# Substitutions in a nanobody designed against tRNA_anti-like

The target was tRNA_anti-like, from Bacteroidota.

Target sequence: MLKKRKFFWWGILLLLMIGISWGYYLYQKPHQSAAGESANVTIEADSLYTQYASNEKACDGKYMGKVLEVSGKLAEIQRNGPSEVWILATNGAGGGGINCQLFTGEKVPEPRPKPGDKVTIKGRCTGWLVMDVTLSDCVVEK

Starting nanobody, numbered sequentially along its chain: EVQLVESGGGLVQAGGSLRLSCVASGIISPNTRTAWYRQPPGNERDWVATIAAGDTAYADSVKGRFTVSRDNAKNTLYLQMNSLEPEDTATYYCWDRKNMIWGQGTLVTVSS

All structures and binding changes described here were predicted by computation, and none was observed experimentally.

## Threonine 32 to glutamine, arginine 33 to lysine

Changing the binder's threonine 32 to glutamine and arginine 33 to lysine, both in CDR1, gave a far poorer predicted binder than the start. Thr32 had only grazed target Gly94. Arg33 had formed a salt bridge with target Asp132, hydrogen-bonded to the backbone of Gly94, Val130 and Met131, and packed against Gly95, Gly96 and Met131. The variant could not be placed reliably, and either substitution might have been responsible.

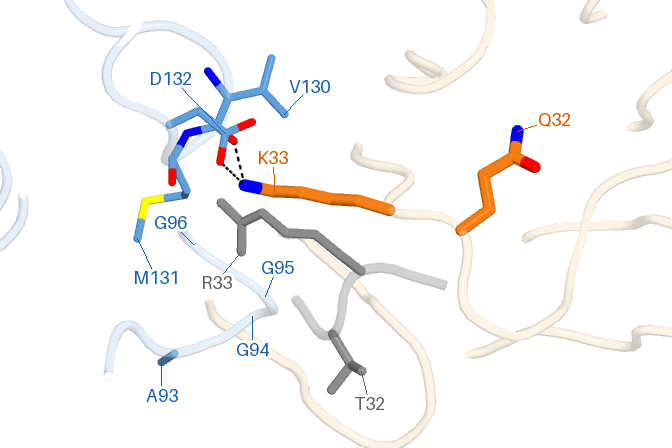
Arginine 33 to lysine and threonine 32 to glutamine, with old side chains gray, new ones orange and target residues, including Gly94, Met131 and Asp132, blue. Only one of the repeated predictions is pictured each time, with dashes for its possible hydrogen bonds; the discussion ignores those that don't recur across predictions.

## Arginine 33 to asparagine, aspartate 55 to glutamate

With arginine 33 changed to asparagine and CDR2's aspartate 55 to glutamate, predicted affinity was much higher. Asn33 kept only the backbone-to-backbone hydrogen bond with target Gly94, while Glu55 lay against target Val130 as aspartate had. Binder Asn31 lost its contact with target Met131, but binder Thr32 now packed against Gly94 and hydrogen-bonded to its backbone.

A shorter residue 33 may have let CDR1 settle against the target's glycine-rich loop, although neither substitution was tested alone. Both were carried forward in the new running best.

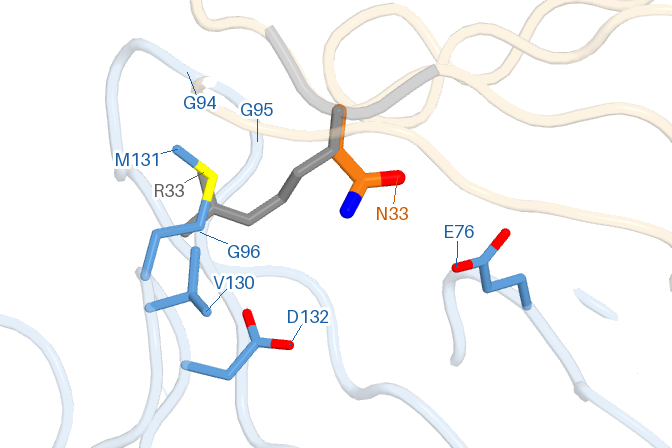
Arginine 33 to asparagine, with target Glu76, Gly94, Met131 and Asp132.

## Arginine 97 to glutamine, methionine 100 to isoleucine

In CDR3, changing arginine 97 to glutamine and methionine 100 to isoleucine made the modelled interface deteriorate sharply, leaving no dependable pose. Arg97 had formed salt bridges with target Glu76 and Asp132, packed against Ile87 and Gly95, and hydrogen-bonded to the Gly95 backbone. Met100 had rested on target Ala75. Neutral glutamine cannot form salt bridges, a plausible cause, though isoleucine may have contributed.

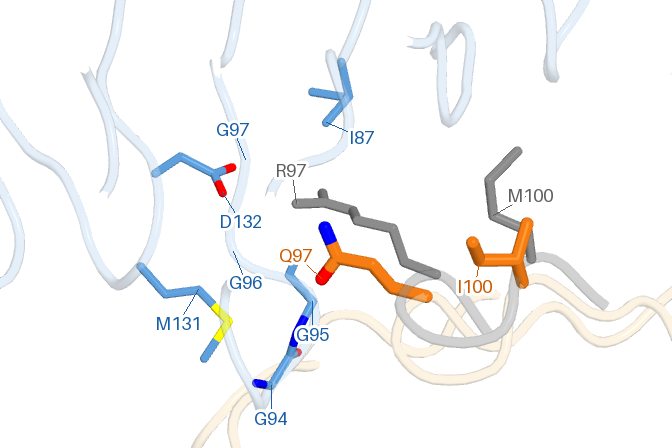
Arginine 97 to glutamine and methionine 100 to isoleucine, laid onto the earlier pose, with target Ile87, Gly95 and Asp132.

## Alanine 52 to leucine

The variant with CDR2's alanine 52 changed to leucine was predicted to bind far worse than the running best. Alanine had barely reached target Val130 and Met131. Leucine packed against Met131, but binder Thr32 lost both its packing and its hydrogen bond with target Gly94. The extra bulk may have disturbed the fit of the neighboring loops.

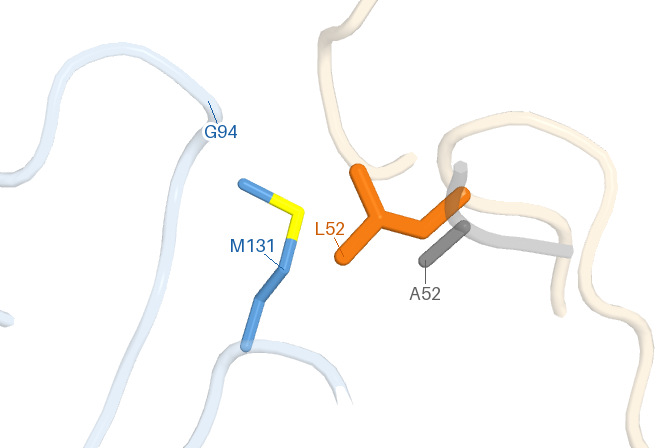
Alanine 52 to leucine, with target Gly94 and Met131.

## Arginine 97 to tryptophan

Predicted affinity fell steeply when arginine 97 was changed to tryptophan, and no convincing complex emerged. Tryptophan offers a large packing surface, but its rigid, uncharged ring probably could not replace a flexible, positive side chain reaching both Glu76 and Asp132 on the target.

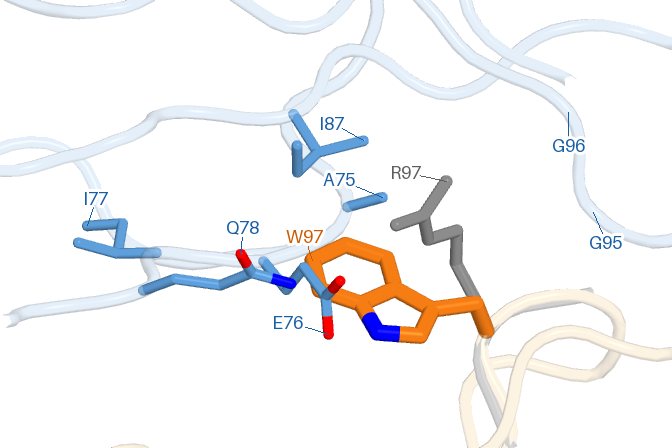
Arginine 97 to tryptophan, laid onto the earlier pose, with target Glu76, Ile87 and Gly95.

## Methionine 100 to glutamine

Substituting methionine 100 to glutamine produced a much poorer predicted binder, with no reliable placement. The two side chains are similar in length, but glutamine ends in a polar amide. Methionine's partner, target Ala75, presents only a methyl group, suggesting that this spot favored a nonpolar residue.

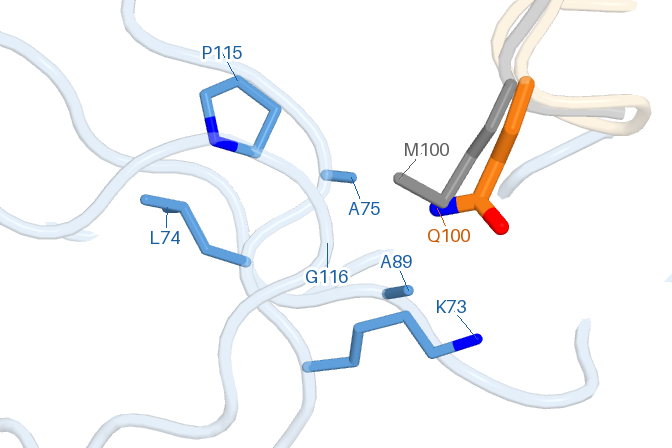
Methionine 100 to glutamine, laid onto the earlier pose, with target Lys73, Ala75 and Pro115.

## Lysine 98 to leucine

The modelled interface deteriorated greatly when CDR3's lysine 98 was changed to leucine. Lysine had hydrogen-bonded to the backbone of target Gly92 and packed against Ala93 and Gly95. Leucine lay against target Gln78 instead. Binder Thr32 also lost its hold on target Gly94, and binder Arg97 its packing on Gly95. Lysine's amino group had probably helped tether the glycine-rich loop, which a hydrocarbon side chain could not do.

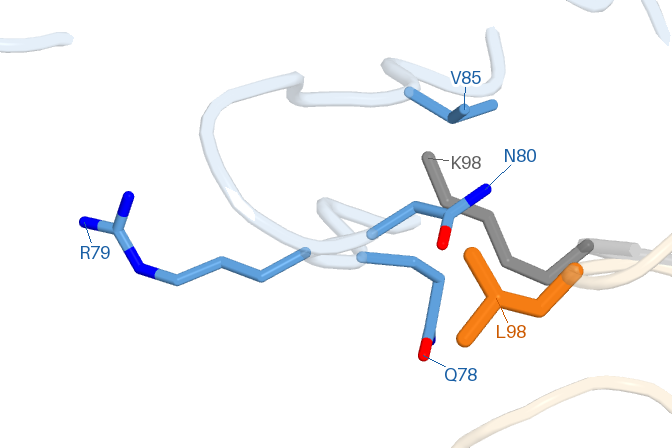
Lysine 98 to leucine, with the old binder laid onto the new pose and target Gln78, Arg79, Asn80 and Val85.

## Asparagine 33 to aspartate

Changing asparagine 33 to aspartate left predicted affinity far lower and the binder's position uncertain. Asparagine's bond to target Gly94 had used its backbone, which aspartate shares, so that contact did not explain the result. The likelier problem was a new negative charge near the target's acidic Glu76 and Asp132.

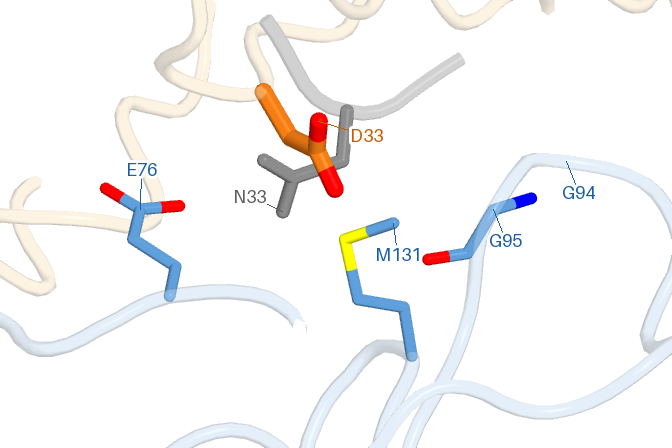
Asparagine 33 to aspartate, with target Glu76, Gly94, Gly95 and Met131.

## Arginine 97 to asparagine

A variant carrying arginine 97 to asparagine was predicted to bind much worse and had no trustworthy pose. Asparagine can donate hydrogen bonds, but it is short and neutral. Polarity alone seemed insufficient to replace arginine's salt bridges to target Glu76 and Asp132 and its packing against Ile87.

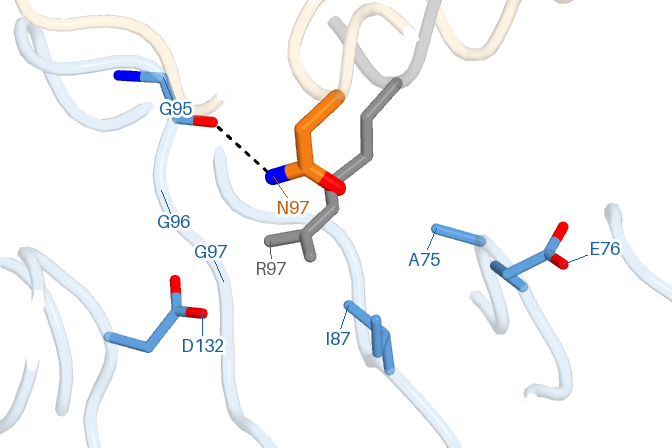
Arginine 97 to asparagine, with target Glu76, Ile87 and Asp132.

## Methionine 100 to leucine

Changing methionine 100 to leucine gave a better predicted binder. Leucine packed against target Ala75 as methionine had, while binder Thr32 lost its hydrogen bond to target Gly94, so the contacts did not account for the gain. Leucine is nonpolar, unlike the glutamine tried here, and less flexible than methionine, so it may have cost less to hold in place. Leu100 joined Asn33 and Glu55 in the running best.

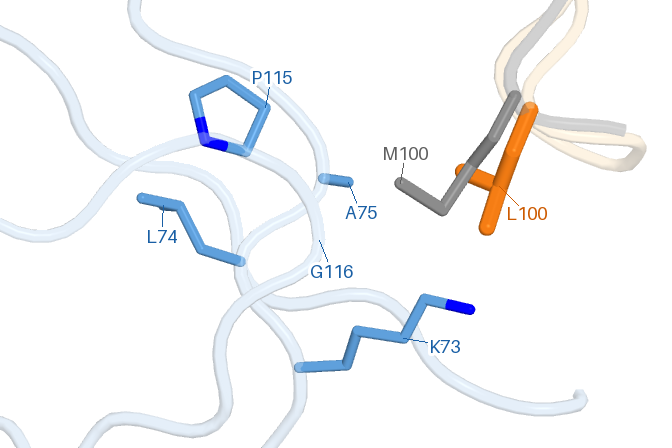
Methionine 100 to leucine, with target Lys73, Ala75 and Pro115.

## Alanine 52 to leucine, on the Leu100 design

On the updated running best, alanine 52 to leucine made predicted affinity much lower. Alanine had packed against target Met131, and leucine reached both Met131 and Val130. This time no contacts were lost elsewhere, leaving the result unexplained by them. Crowding remained a possible cause, and more hydrophobic contact did not guarantee a better design.

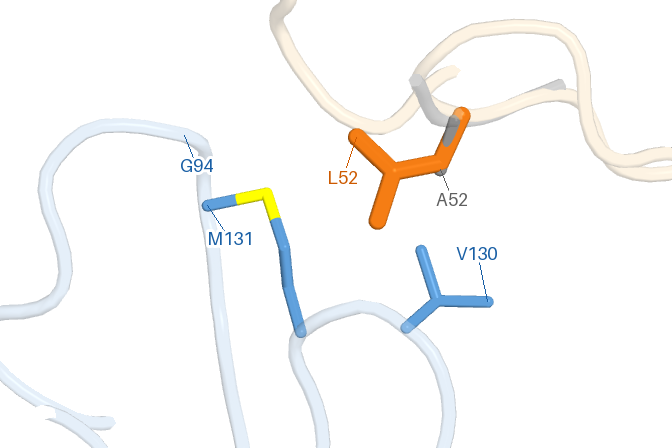
Alanine 52 to leucine, with target Gly94, Val130 and Met131.

## Alanine 52 to leucine, leucine 100 to glutamine

Combining alanine 52 to leucine with leucine 100 to glutamine yielded a far poorer predicted binder that could not be positioned with confidence. The variant put bulk where alanine had met target Met131, and a polar group where leucine had met target Ala75. Leu52 and Gln100 had each been unfavorable separately, so both probably contributed.

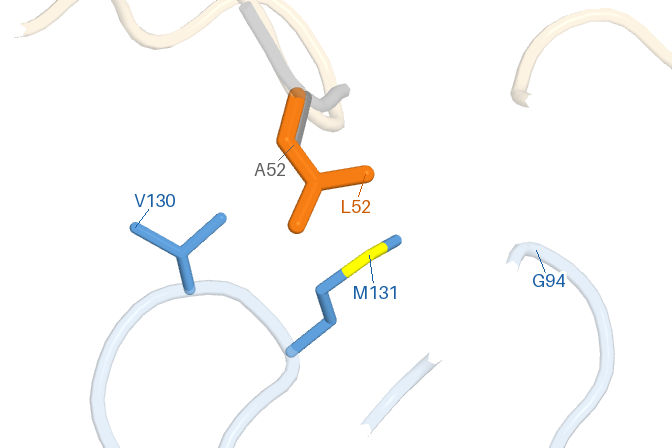
Alanine 52 to leucine, laid onto the earlier pose, with target Gly94, Val130 and Met131.

## Arginine 97 to tryptophan, on the Leu100 design

With Leu100 present, changing arginine 97 to tryptophan caused the modelled interface to deteriorate severely. As before, no credible pose was found. Leucine against target Ala75 apparently could not compensate for removing the positive charge that had paired with target Glu76 and Asp132.

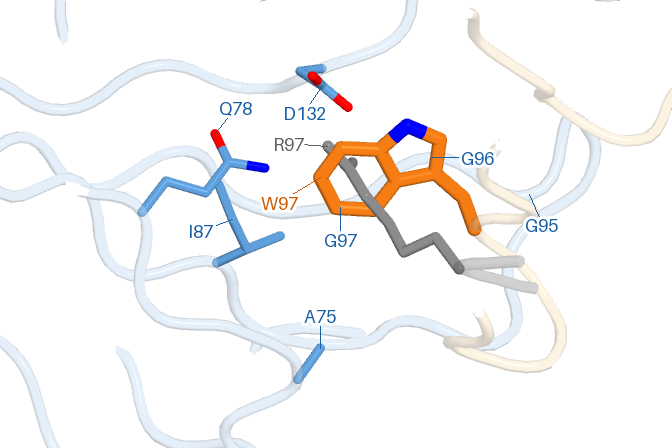
Arginine 97 to tryptophan, with target Ile87, Gly95 and Asp132.

## Arginine 97 to serine, leucine 100 to phenylalanine

The variant with arginine 97 changed to serine and leucine 100 to phenylalanine was predicted to bind far worse, and its placement was unresolved. Serine had neither the length nor the charge to bridge target Glu76 and Asp132. Since every earlier replacement of Arg97 had fared similarly, this revealed little about an aromatic ring beside target Ala75.

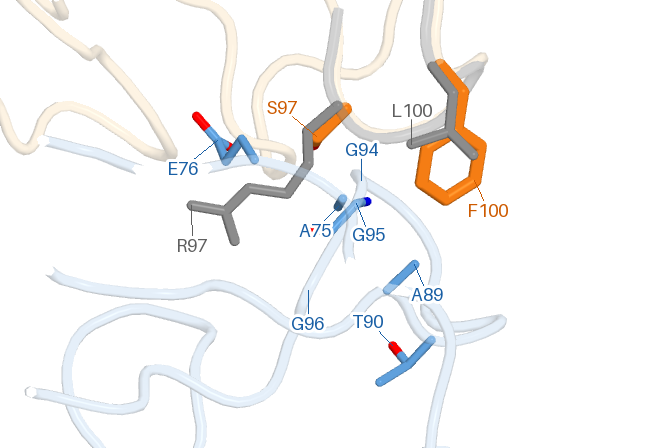
Arginine 97 to serine and leucine 100 to phenylalanine, laid onto the earlier pose, with target Ala75, Glu76 and Gly95.

## Threonine 32 to tyrosine, arginine 97 to isoleucine

Predicted affinity was far lower after changing threonine 32 to tyrosine and arginine 97 to isoleucine, with no reliable complex to inspect. Isoleucine might suit target Ile87, but it offered nothing to the acidic residues that arginine had engaged. Tyrosine added a large ring where threonine had rested against target Gly94, though its own effect could not be separated.

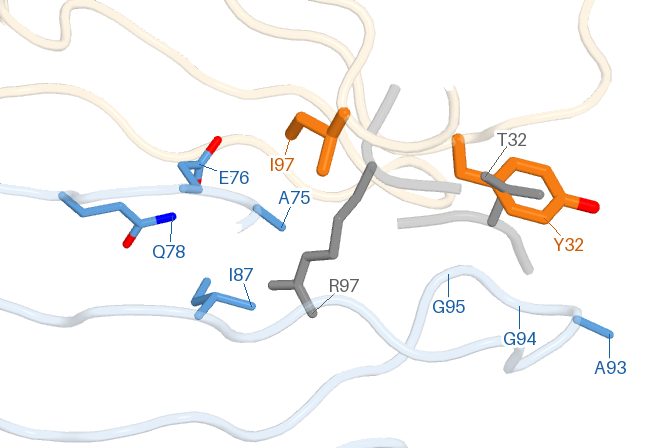
Arginine 97 to isoleucine and threonine 32 to tyrosine, with target Glu76, Ile87 and Gly94.

## Asparagine 33 to threonine, alanine 52 to methionine

Changing asparagine 33 to threonine together with alanine 52 to methionine made a much poorer predicted binder. It adopted a different pose, in which Thr33 packed against target Met131 and lacked asparagine's backbone bond to Gly94. Met52 met target Gly95, whereas alanine had met Met131. The shift was consistent with limited room at position 52, but either substitution could have driven it.

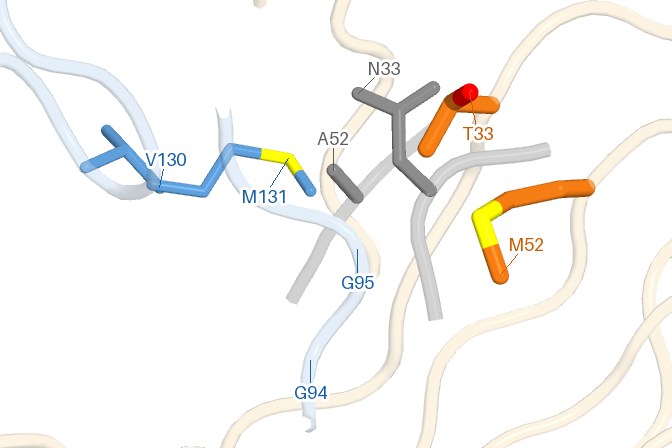
Asparagine 33 to threonine and alanine 52 to methionine, with target Gly94, Gly95 and Met131.

## Threonine 32 to aspartate, tryptophan 95 to asparagine

When threonine 32 was changed to aspartate and CDR3's tryptophan 95 to asparagine, the modelled interface deteriorated substantially. Tryptophan had packed against and hydrogen-bonded to target Glu76, which the smaller asparagine hardly reached. Asp32 likewise only brushed target Gly94, where threonine had packed. Binder Leu100 lost contact with target Ala75, and a new hydrogen bond from binder Glu55 to the target's Val130 backbone apparently did not offset these losses. Both substitutions may have loosened the fit.

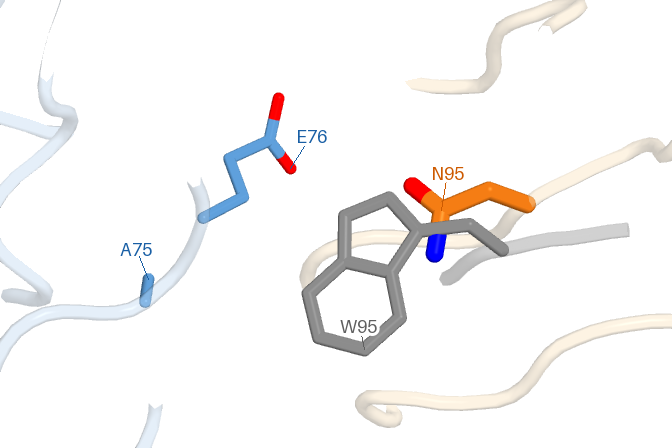
Tryptophan 95 to asparagine, with target Ala75 and Glu76.

## Glutamate 55 to isoleucine

Changing glutamate 55 to isoleucine left predicted affinity about the same, and the running best kept glutamate. Isoleucine packed against target Val130, as glutamate and aspartate had. This contact seemed to need neither a negative charge nor a strongly hydrophobic side chain.

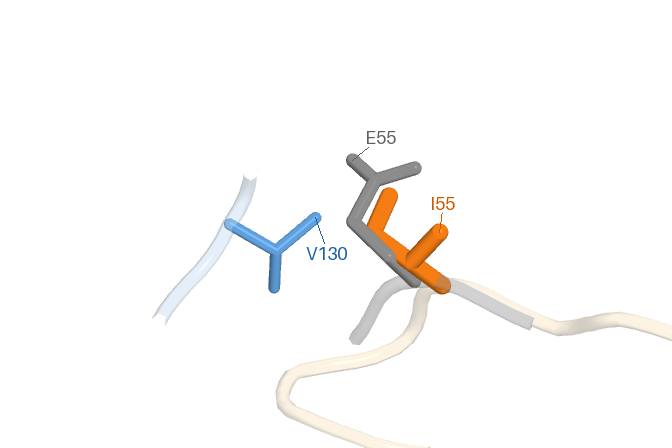
Glutamate 55 to isoleucine, with target Val130.

## The final design and what the target favors

The best design overall carried arginine 33 to asparagine, aspartate 55 to glutamate and methionine 100 to leucine. It had a confidently modelled interface and was predicted to bind far better than the start.

Final sequence: EVQLVESGGGLVQAGGSLRLSCVASGIISPNTNTAWYRQPPGNERDWVATIAAGETAYADSVKGRFTVSRDNAKNTLYLQMNSLEPEDTATYYCWDRKNLIWGQGTLVTVSS

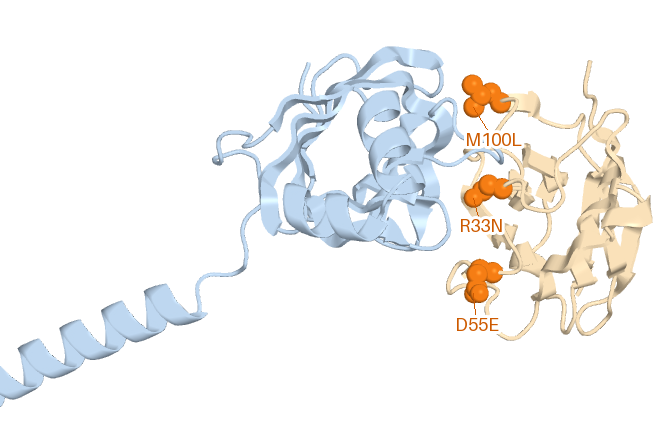
The whole final complex, with the target pale blue, the binder pale orange and side chains that differ from the start as orange spheres.

The predictions favored a long, positive side chain reaching target Glu76 and Asp132. Binder Arg97 supplied it, and every variant that replaced it lost a reliable pose. Binder Trp95 and Tyr37 also hydrogen-bonded to Glu76, although Trp95 was changed only in combination.

Along the target's glycine-rich loop, the predictions favored backbone hydrogen bonds and close packing, provided by the binder's Lys98, Thr32 and neutral Asn33. Nonpolar Leu100 suited target Ala75, and small Ala52 suited target Met131, while position 55 tolerated either glutamate or isoleucine against Val130.

The binder's framework completed the interface: Glu44 and Asp46 formed salt bridges with target Arg79, Trp47 packed against Gln78, and Asp60 engaged Asn80. These positions were never varied, so their importance remained untested.

The predictions argued against removing Arg97 or Lys98, enlarging Ala52, placing a negative charge at position 33, or putting a polar residue at position 100.